The binder covers a mostly β-sheet surface of the GtfA extended beta-sheet meander domain-containing protein from Lactococcus lactis subsp. cremoris. Aliphatic and aromatic side chains lie across this surface, mixed with polar and charged ones. The structures and binding outcomes described here all come from computation, and none has been measured.

Target sequence: MTIYNFNKGIGWASSGVEYAQAYRSNIFKKNKQIAKFIFTDMFQENLQPMAQNIGFEDDEIIWLYQSFTDVRISPTTFSVKDLEKEITFTIKEKKTSTNSVTYISEENGIRLMAYLDKVATDKVYKTELLVNGKLIQRDYYTYVKTFSEYFKPVDNSARLFQRRFFNDNGSVAYEELLNTRIAS

Starting binder sequence: MIKRIFLPFDPSDETKALLLEIAAKFLDEIEEKGYDDWEITVIPDEDNYFYVFVYVNIRLVKAERFKLEEVR

Structure prediction before any mutation:
Amino acid sequence: MTIYNFNKGIGWASSGVEYAQAYRSNIFKKNKQIAKFIFTDMFQENLQPMAQNIGFEDDEIIWLYQSFTDVRISPTTFSVKDLEKEITFTIKEKKTSTNSVTYISEENGIRLMAYLDKVATDKVYKTELLVNGKLIQRDYYTYVKTFSEYFKPVDNSARLFQRRFFNDNGSVAYEELLNTRIAS
Amino acid sequence: MIKRIFLPFDPSDETKALLLEIAAKFLDEIEEKGYDDWEITVIPDEDNYFYVFVYVNIRLVKAERFKLEEVR
């Protein structure tokens, strides 16, 4: 029998509620019961490290936004080498720092900024695509690209208008279209 | 599989027709190369400028900025 628990959020500065749920999971495992924990809030980062830090196992967690895909809950393992195979523009310059790599195109003002895991510095958890200094797209990675966010410039800011969630093989599982007429 | 020209904003009918005509120029190149998965997205910028973004297999392959001149 599987028991399903519904939760809105999880965070790095977690409250007693999240720790109590992890404690209940450990009790269920000791009693040979299977429990799943569904998180319903949108997370603009990999939730797996936060869940692990609180005490959840990967196979106990369901992220609602990803649940319509075949992508697993996973730590971040997508590599810089994997990313570079996907770059479609001619790279004029590659700038490497401790926590990021930036790829600068010769043409059309395209710049791709890849953000690296603090511990496994060859792993990419997020990229930002800029055109003429304006944010156009963010991609999010665990072991594959999991979702993308698309932006349009409005005055001095970037307004989110679309998300895409991907299957393991890279196909689009579904899209979320957002009303951006009123601020975020 | 996506084949789409996308305008994530609400231009006037006249502006929309002009933007679609410009986007169609990029479609000719896509069709010549035989890509099955593409998207052309048009995004407004300042001062009647627009961006055209061409995606093939979900990856950005071209970006261009242009100004839409007012029709007399």

Binder residues run from 1 to 72, and every higher number belongs to the target. Binder strand 1 meets target F161, Q162 and E175, while strand 2 reaches K134, K152, P153 and R164. Strand 3 lies against target V131, I136 and Y150, the following loop meets F166, and strand 4 runs past E86, T88 and V131. Each step mutates the reference, the best design so far, and is compared with it.

## Step 1

With F53M and I58Y, the design is predicted to bind worse. Binder M53 keeps the phenylalanine's contacts with target V131 and I136, and Y58 adds V172 to the contact with F166. Binder R65 also reaches target N132. These contacts do not explain the decline, and the starting design remains the reference.

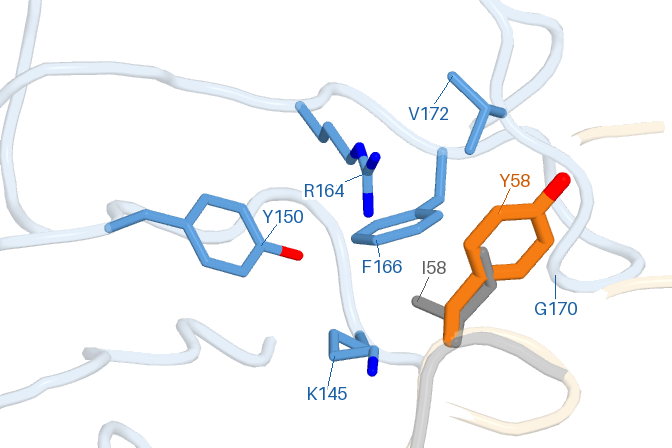
Binder mutation I58Y near target Y150, F166 and V172, with the old side chain gray, the new one orange and target residues blue. In every panel, a dashed line is a polar contact in that particular model; the description keeps to bonds found in a majority of the models.

## Step 2

I43V, F53N, V61Q and A63M give a variant predicted to bind far worse, and it is dropped. No reliable pose emerges. In the reference, binder I43 rests on target K152, P153 and F161, F53 on V131 and I136, V61 on T88, and A63 on V131. Shortening residue 43 and placing an amide against hydrophobic residues may both be costly, but no mutation is isolated.

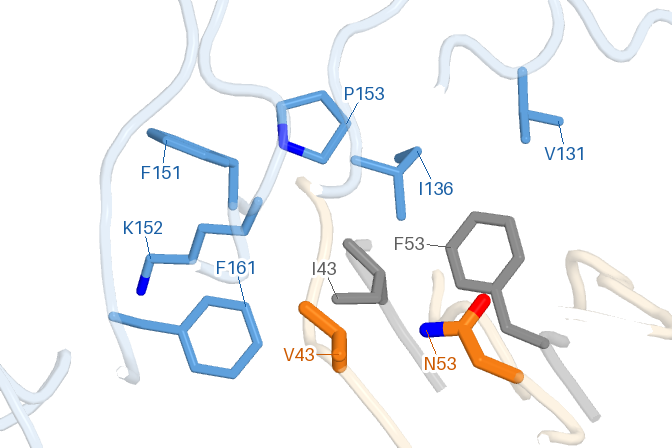
Binder mutations I43V and F53N near target V131, I136, K152, P153 and F161.

## Step 3

The combination of F6Q, I43L, Y51I and Y55R is predicted to bind better. Binder Q6 trades hydrophobic contact with target F161 and L177 for a hydrogen bond to Q162, which R4 relinquishes. L43 keeps the isoleucine's partners, and R55, like the tyrosine, bonds to target Q137 and lies against Y150. I51 retains target V131 but loses K134 and N132.

Elsewhere, binder E46 forms a salt bridge with target K134, E39 approaches the like-charged E175, and L60 leaves L129. Replacing bulky aromatics may let the sheets fit together more easily. All four mutations enter the reference.

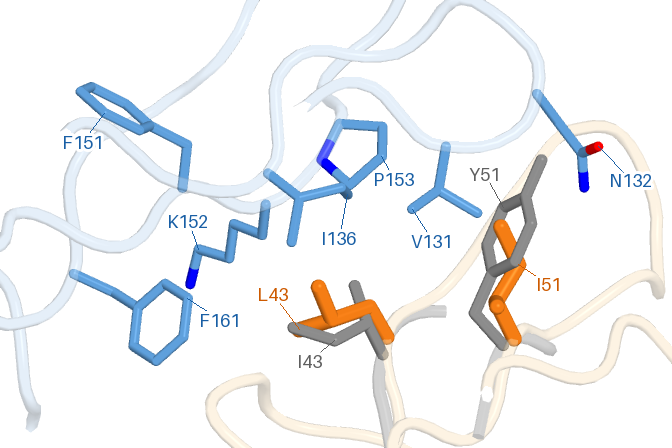
Binder mutations I43L and Y51I near target V131, N132, I136, P153 and F161.

## Step 4

Adding L7I and F53A yields a design predicted to bind better, and both are kept. Binder residue 7 has no lasting target contact in either form. A53 only grazes target I136, where phenylalanine covered both V131 and I136. However, binder P44 now meets target K152, I51 meets K134, and L60 meets I110. The small side chain may let its neighbours settle closer, although L7I could also contribute.

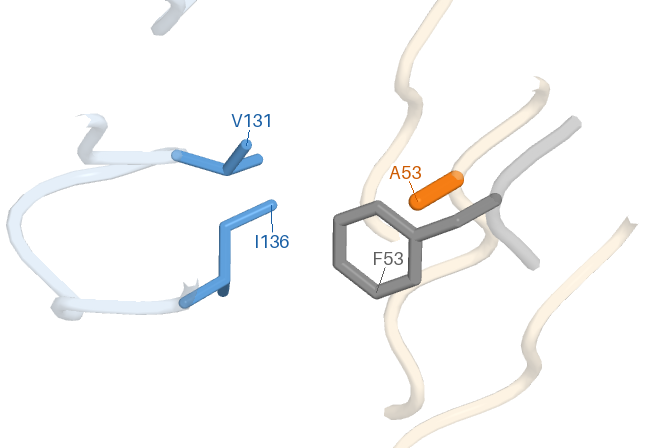
Binder mutation F53A beside target V131 and I136.

## Step 5

R4L, D45G, R59V and A63E are together predicted to bind far worse. The variant cannot be placed with confidence and is discarded. It removes the charges that pair binder R4 with target E175, D45 with K134, and R59 with E86. It also puts a carboxylate where A63 faces hydrophobic target I110 and V131. Any of these changes could be responsible.

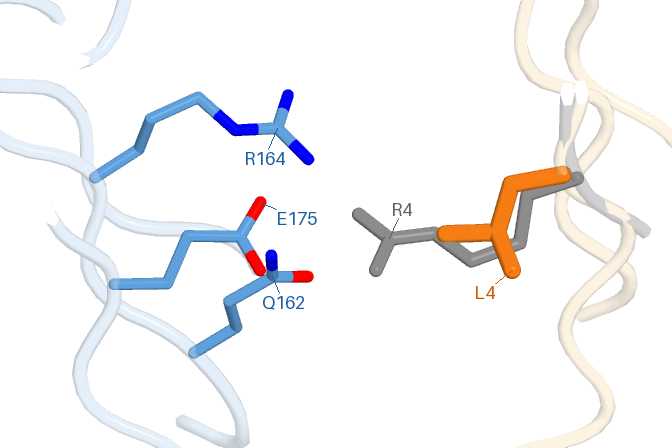
Binder mutation R4L, laid onto the reference pose, with target Q162, R164 and E175.

## Step 6

I58Q with R59K is predicted to bind about as well as the reference, which stays in place. Binder Q58 preserves the isoleucine's contacts with target F166 and V172 and adds a hydrogen bond to R164. K59 keeps the salt bridge to target E86 and the contact with T88, while L60 loses I110. Small gains and losses may cancel.

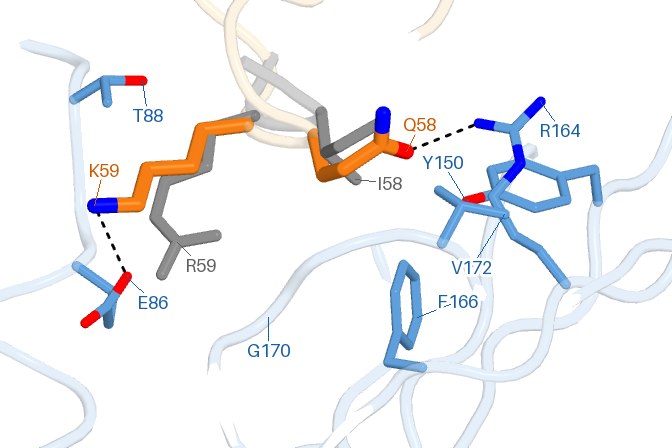
Binder mutations I58Q and R59K with target E86, T88, R164, F166 and V172.

## Step 7

The variant carrying I2L, E39D, P44L and A63S is predicted to bind far worse and is set aside. Binder L2 makes fuller contact with target R164, and D39 keeps the salt bridge to that residue. L44, however, loses the proline's contact with target K152 and only brushes P153. S63 retains target V131 but loses I110, and I58 loses V172. Losing proline's backbone restraint and placing a hydroxyl on a hydrophobic patch are both plausible costs.

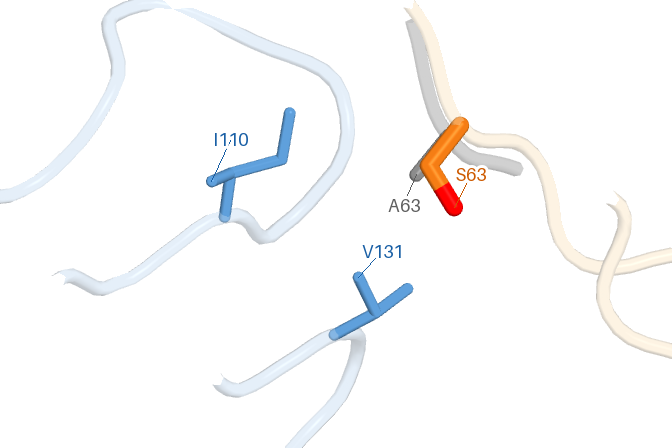
Binder mutation A63S beside target I110 and V131.

## Step 8

F26Y, E39D, I58Q and R65V produce a design predicted to bind better. Binder Q58 keeps target F166 and V172 while hydrogen bonding to R164 and, through a backbone contact, to K145. The shorter D39 holds its salt bridge to target R164 without the close approach to E175, plausibly easing repulsion. V65 meets target N132 as the arginine did, and helix residue 26 stays outside the interface.

Binder I2 gains target R164 and V172, and D45 bonds to N132, while P44, R59 and L60 lose K152, T88 and I110, respectively. Because I58Q and E39D each appeared earlier without an improvement, the benefit may depend on the combination. All four mutations are carried forward.

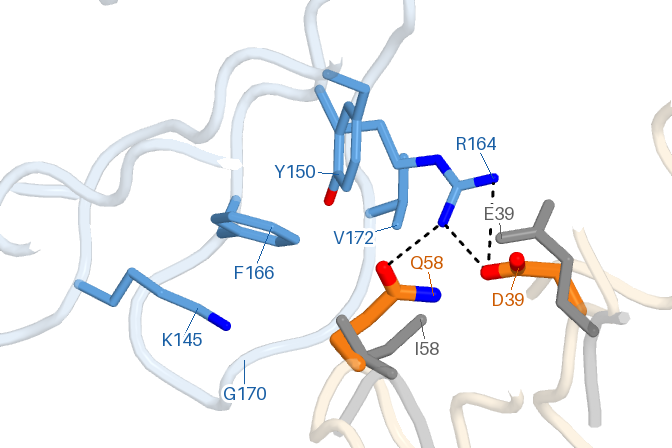
Binder mutations I58Q and E39D with target K145, R164, F166 and V172.

## Step 9

With I51T, R55Y, R59K and V65S, the design is predicted to bind worse, so the reference stands. Binder Y55 still engages target Q137 and Y150, and S65 hydrogen bonds to N132. But T51 loses target K134, and K59 no longer forms a salt bridge with E86. Binder I2, L43 and D45 also shed contacts. Since lysine held that bridge in step 6, its loss may reflect a wider shift.

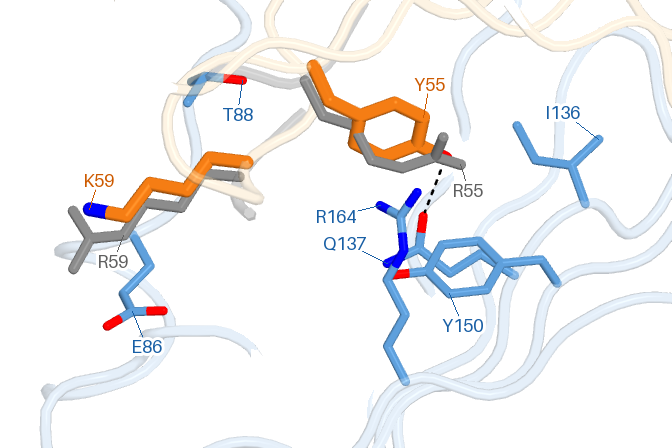
Binder mutations R55Y and R59K with target E86, T88, Q137 and Y150.

## Step 10

R4K and A63Y leave predicted binding essentially unchanged and are not adopted. Binder K4 reproduces the arginine's salt bridge with target E175 and its proximity to R164, suggesting that either positive side chain serves. Y63 adds target G109 to I110 and V131, while I51 loses V131. The site accommodates a ring, with no evident net gain.

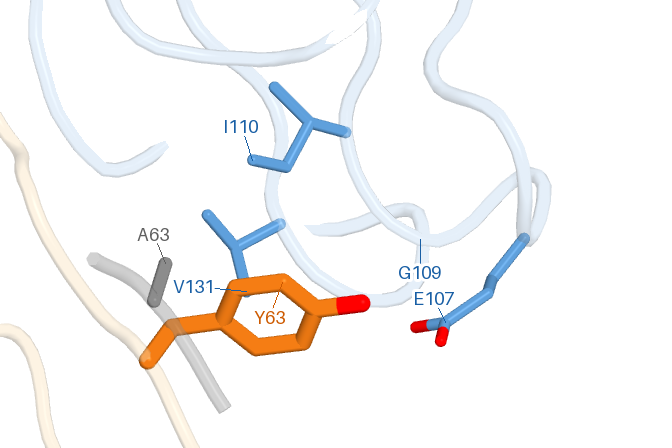
Binder mutation A63Y with target E107, G109, I110 and V131.

## Step 11

Combining M1E, P44L, I51L and R59Y gives a design predicted to bind far worse, and none is retained. Binder E1 loses the methionine's faint contact with target V172, and L44 only skims P153. Y59 replaces the salt bridge to target E86 with a hydrogen bond. L51 keeps target V131 but loses K134, and E46 loses its salt bridge to that lysine. Weaker charge pairing and the missing proline may both matter.

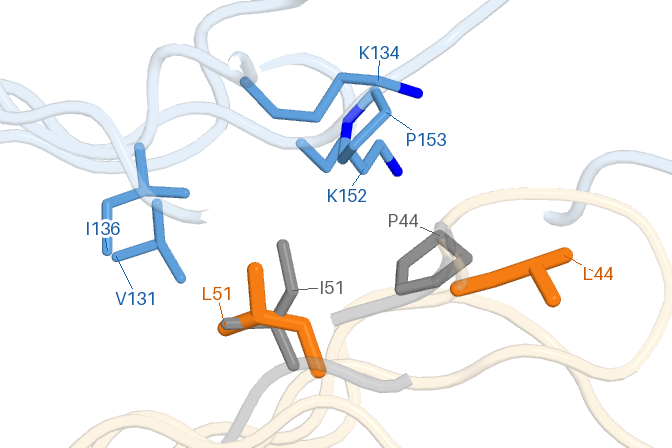
Binder mutations I51L and P44L with target V131, K134, K152 and P153.

## Step 12

Predicted binding holds level with K25L, Y49V, F50Y and E70D. None of these binder positions contacts the target consistently, before or after mutation, which fits the outcome. Binder I2 loses its contact with target R164 at no apparent cost. The reference is unchanged.

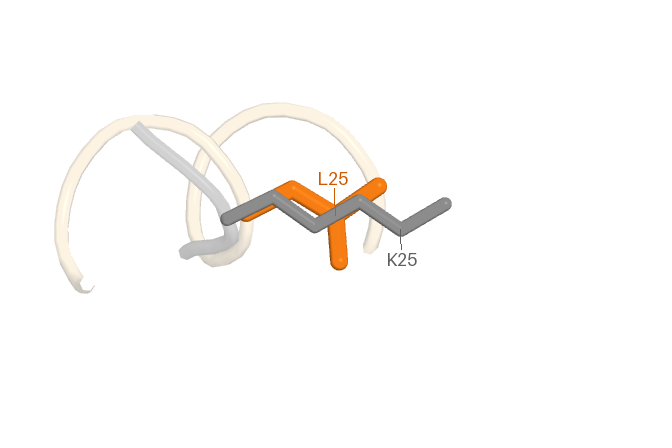
Binder mutation K25L, with no target residue close enough to be drawn.

## Step 13

P44M, Q58I, E64N and V65F make a variant that is predicted to bind far worse and is not kept. Binder I58 retains only target F166, giving up V172 and the hydrogen bonds to K145 and R164. M44 and N64 remain marginal to the interface, and F65 still meets target N132. Binder D45 loses its bond to N132, and E46 its bridge to K134, as also happened to E46 when P44 was replaced in step 11. The proline may help position this acidic segment.

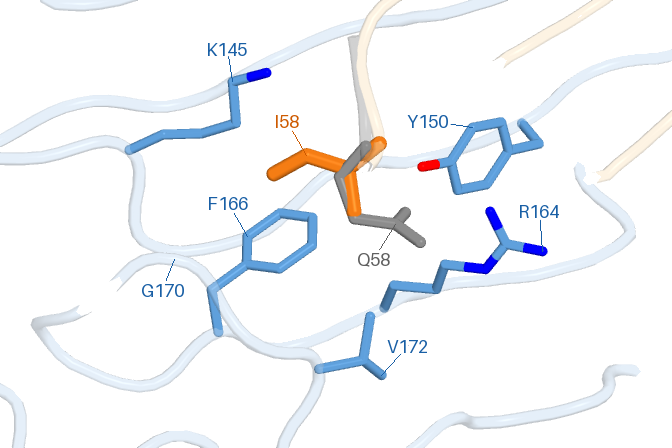
Binder mutation Q58I with target K145, R164, F166 and V172.

## Step 14

The set L43V, V61I, A63M and V65L is predicted to bind worse. The shorter binder V43 no longer reaches target I136, whereas M63 spreads over I110, L129, V131 and I136. I61 stays at the margin of target T88, and L65 nearly leaves N132. Binder D45 loses its bond to N132, I51 loses K134, and R55 approaches the like-charged target R164. The methionine's extra coverage apparently does not offset these changes, and the reference stays.

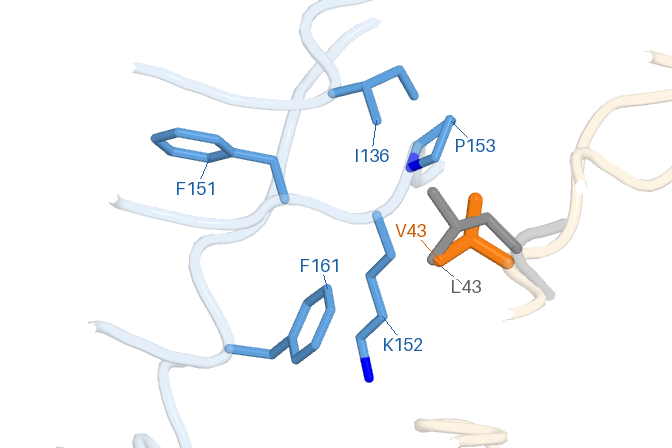
Binder mutation L43V with target I136, K152, P153 and F161.

## Step 15

With I51E, Q58N, R59F and A63E, the design is predicted to bind far worse. It has no dependable pose and is dropped. The glutamates replace binder side chains that rested on hydrophobic target V131, where burying charge is likely to be costly. F59 cannot form a salt bridge with target E86, and N58 may be too short for the glutamine's hydrogen bonds. These effects cannot be separated.

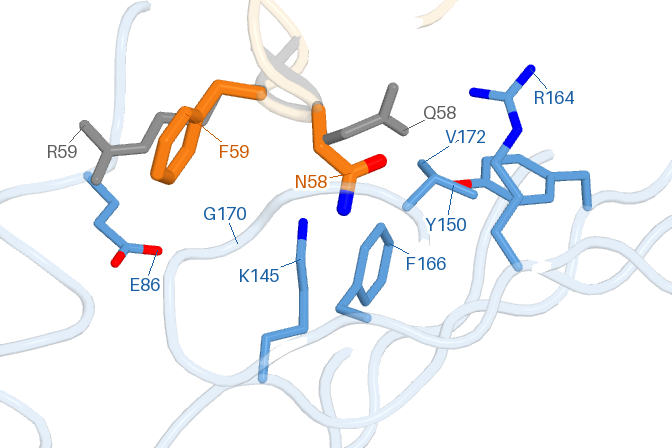
Binder mutations Q58N and R59F, laid onto the reference pose, with target E86, K145, R164 and F166.

## The resulting design

The best design is the reference from step 8, which carries F6Q, L7I, F26Y, E39D, I43L, Y51I, F53A, Y55R, I58Q and R65V. It is predicted to bind far better than the starting design, and its interface is modelled with confidence.

Final binder sequence: MIKRIQIPFDPSDETKALLLEIAAKYLDEIEEKGYDDWDITVLPDEDNYFIVAVRVNQRLVKAEVFKLEEVR

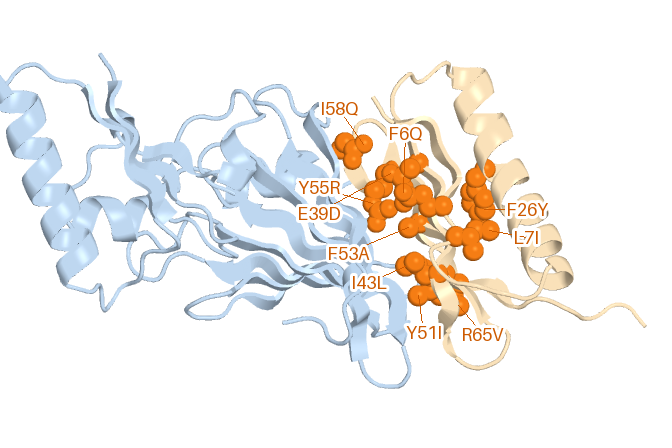
The final complex, with the target pale blue, the binder pale orange and side chains that differ from the start as orange spheres.

Because every step combines mutations, preferences at single positions are inferences. The predictions favor compact hydrophobic side chains on the target's nonpolar patches: binder L43 against I136, P153 and F161, I51 against V131, and A63 against I110 and V131, with a small alanine at 53. Around these, they favor complementary charges: a positive binder residue at 4 for target E175, R59 for E86, D39 for R164, and D45 and E46 for K134. Long polar side chains supply hydrogen bonds, from binder Q6 to target Q162, R55 to Q137, and Q58 to R164, with Q58 also covering F166 and V172.

The predictions disfavor acidic or small polar side chains facing target V131, valine at binder position 43, loss of positive charge at 59, and replacement of P44, even though that proline makes little direct contact.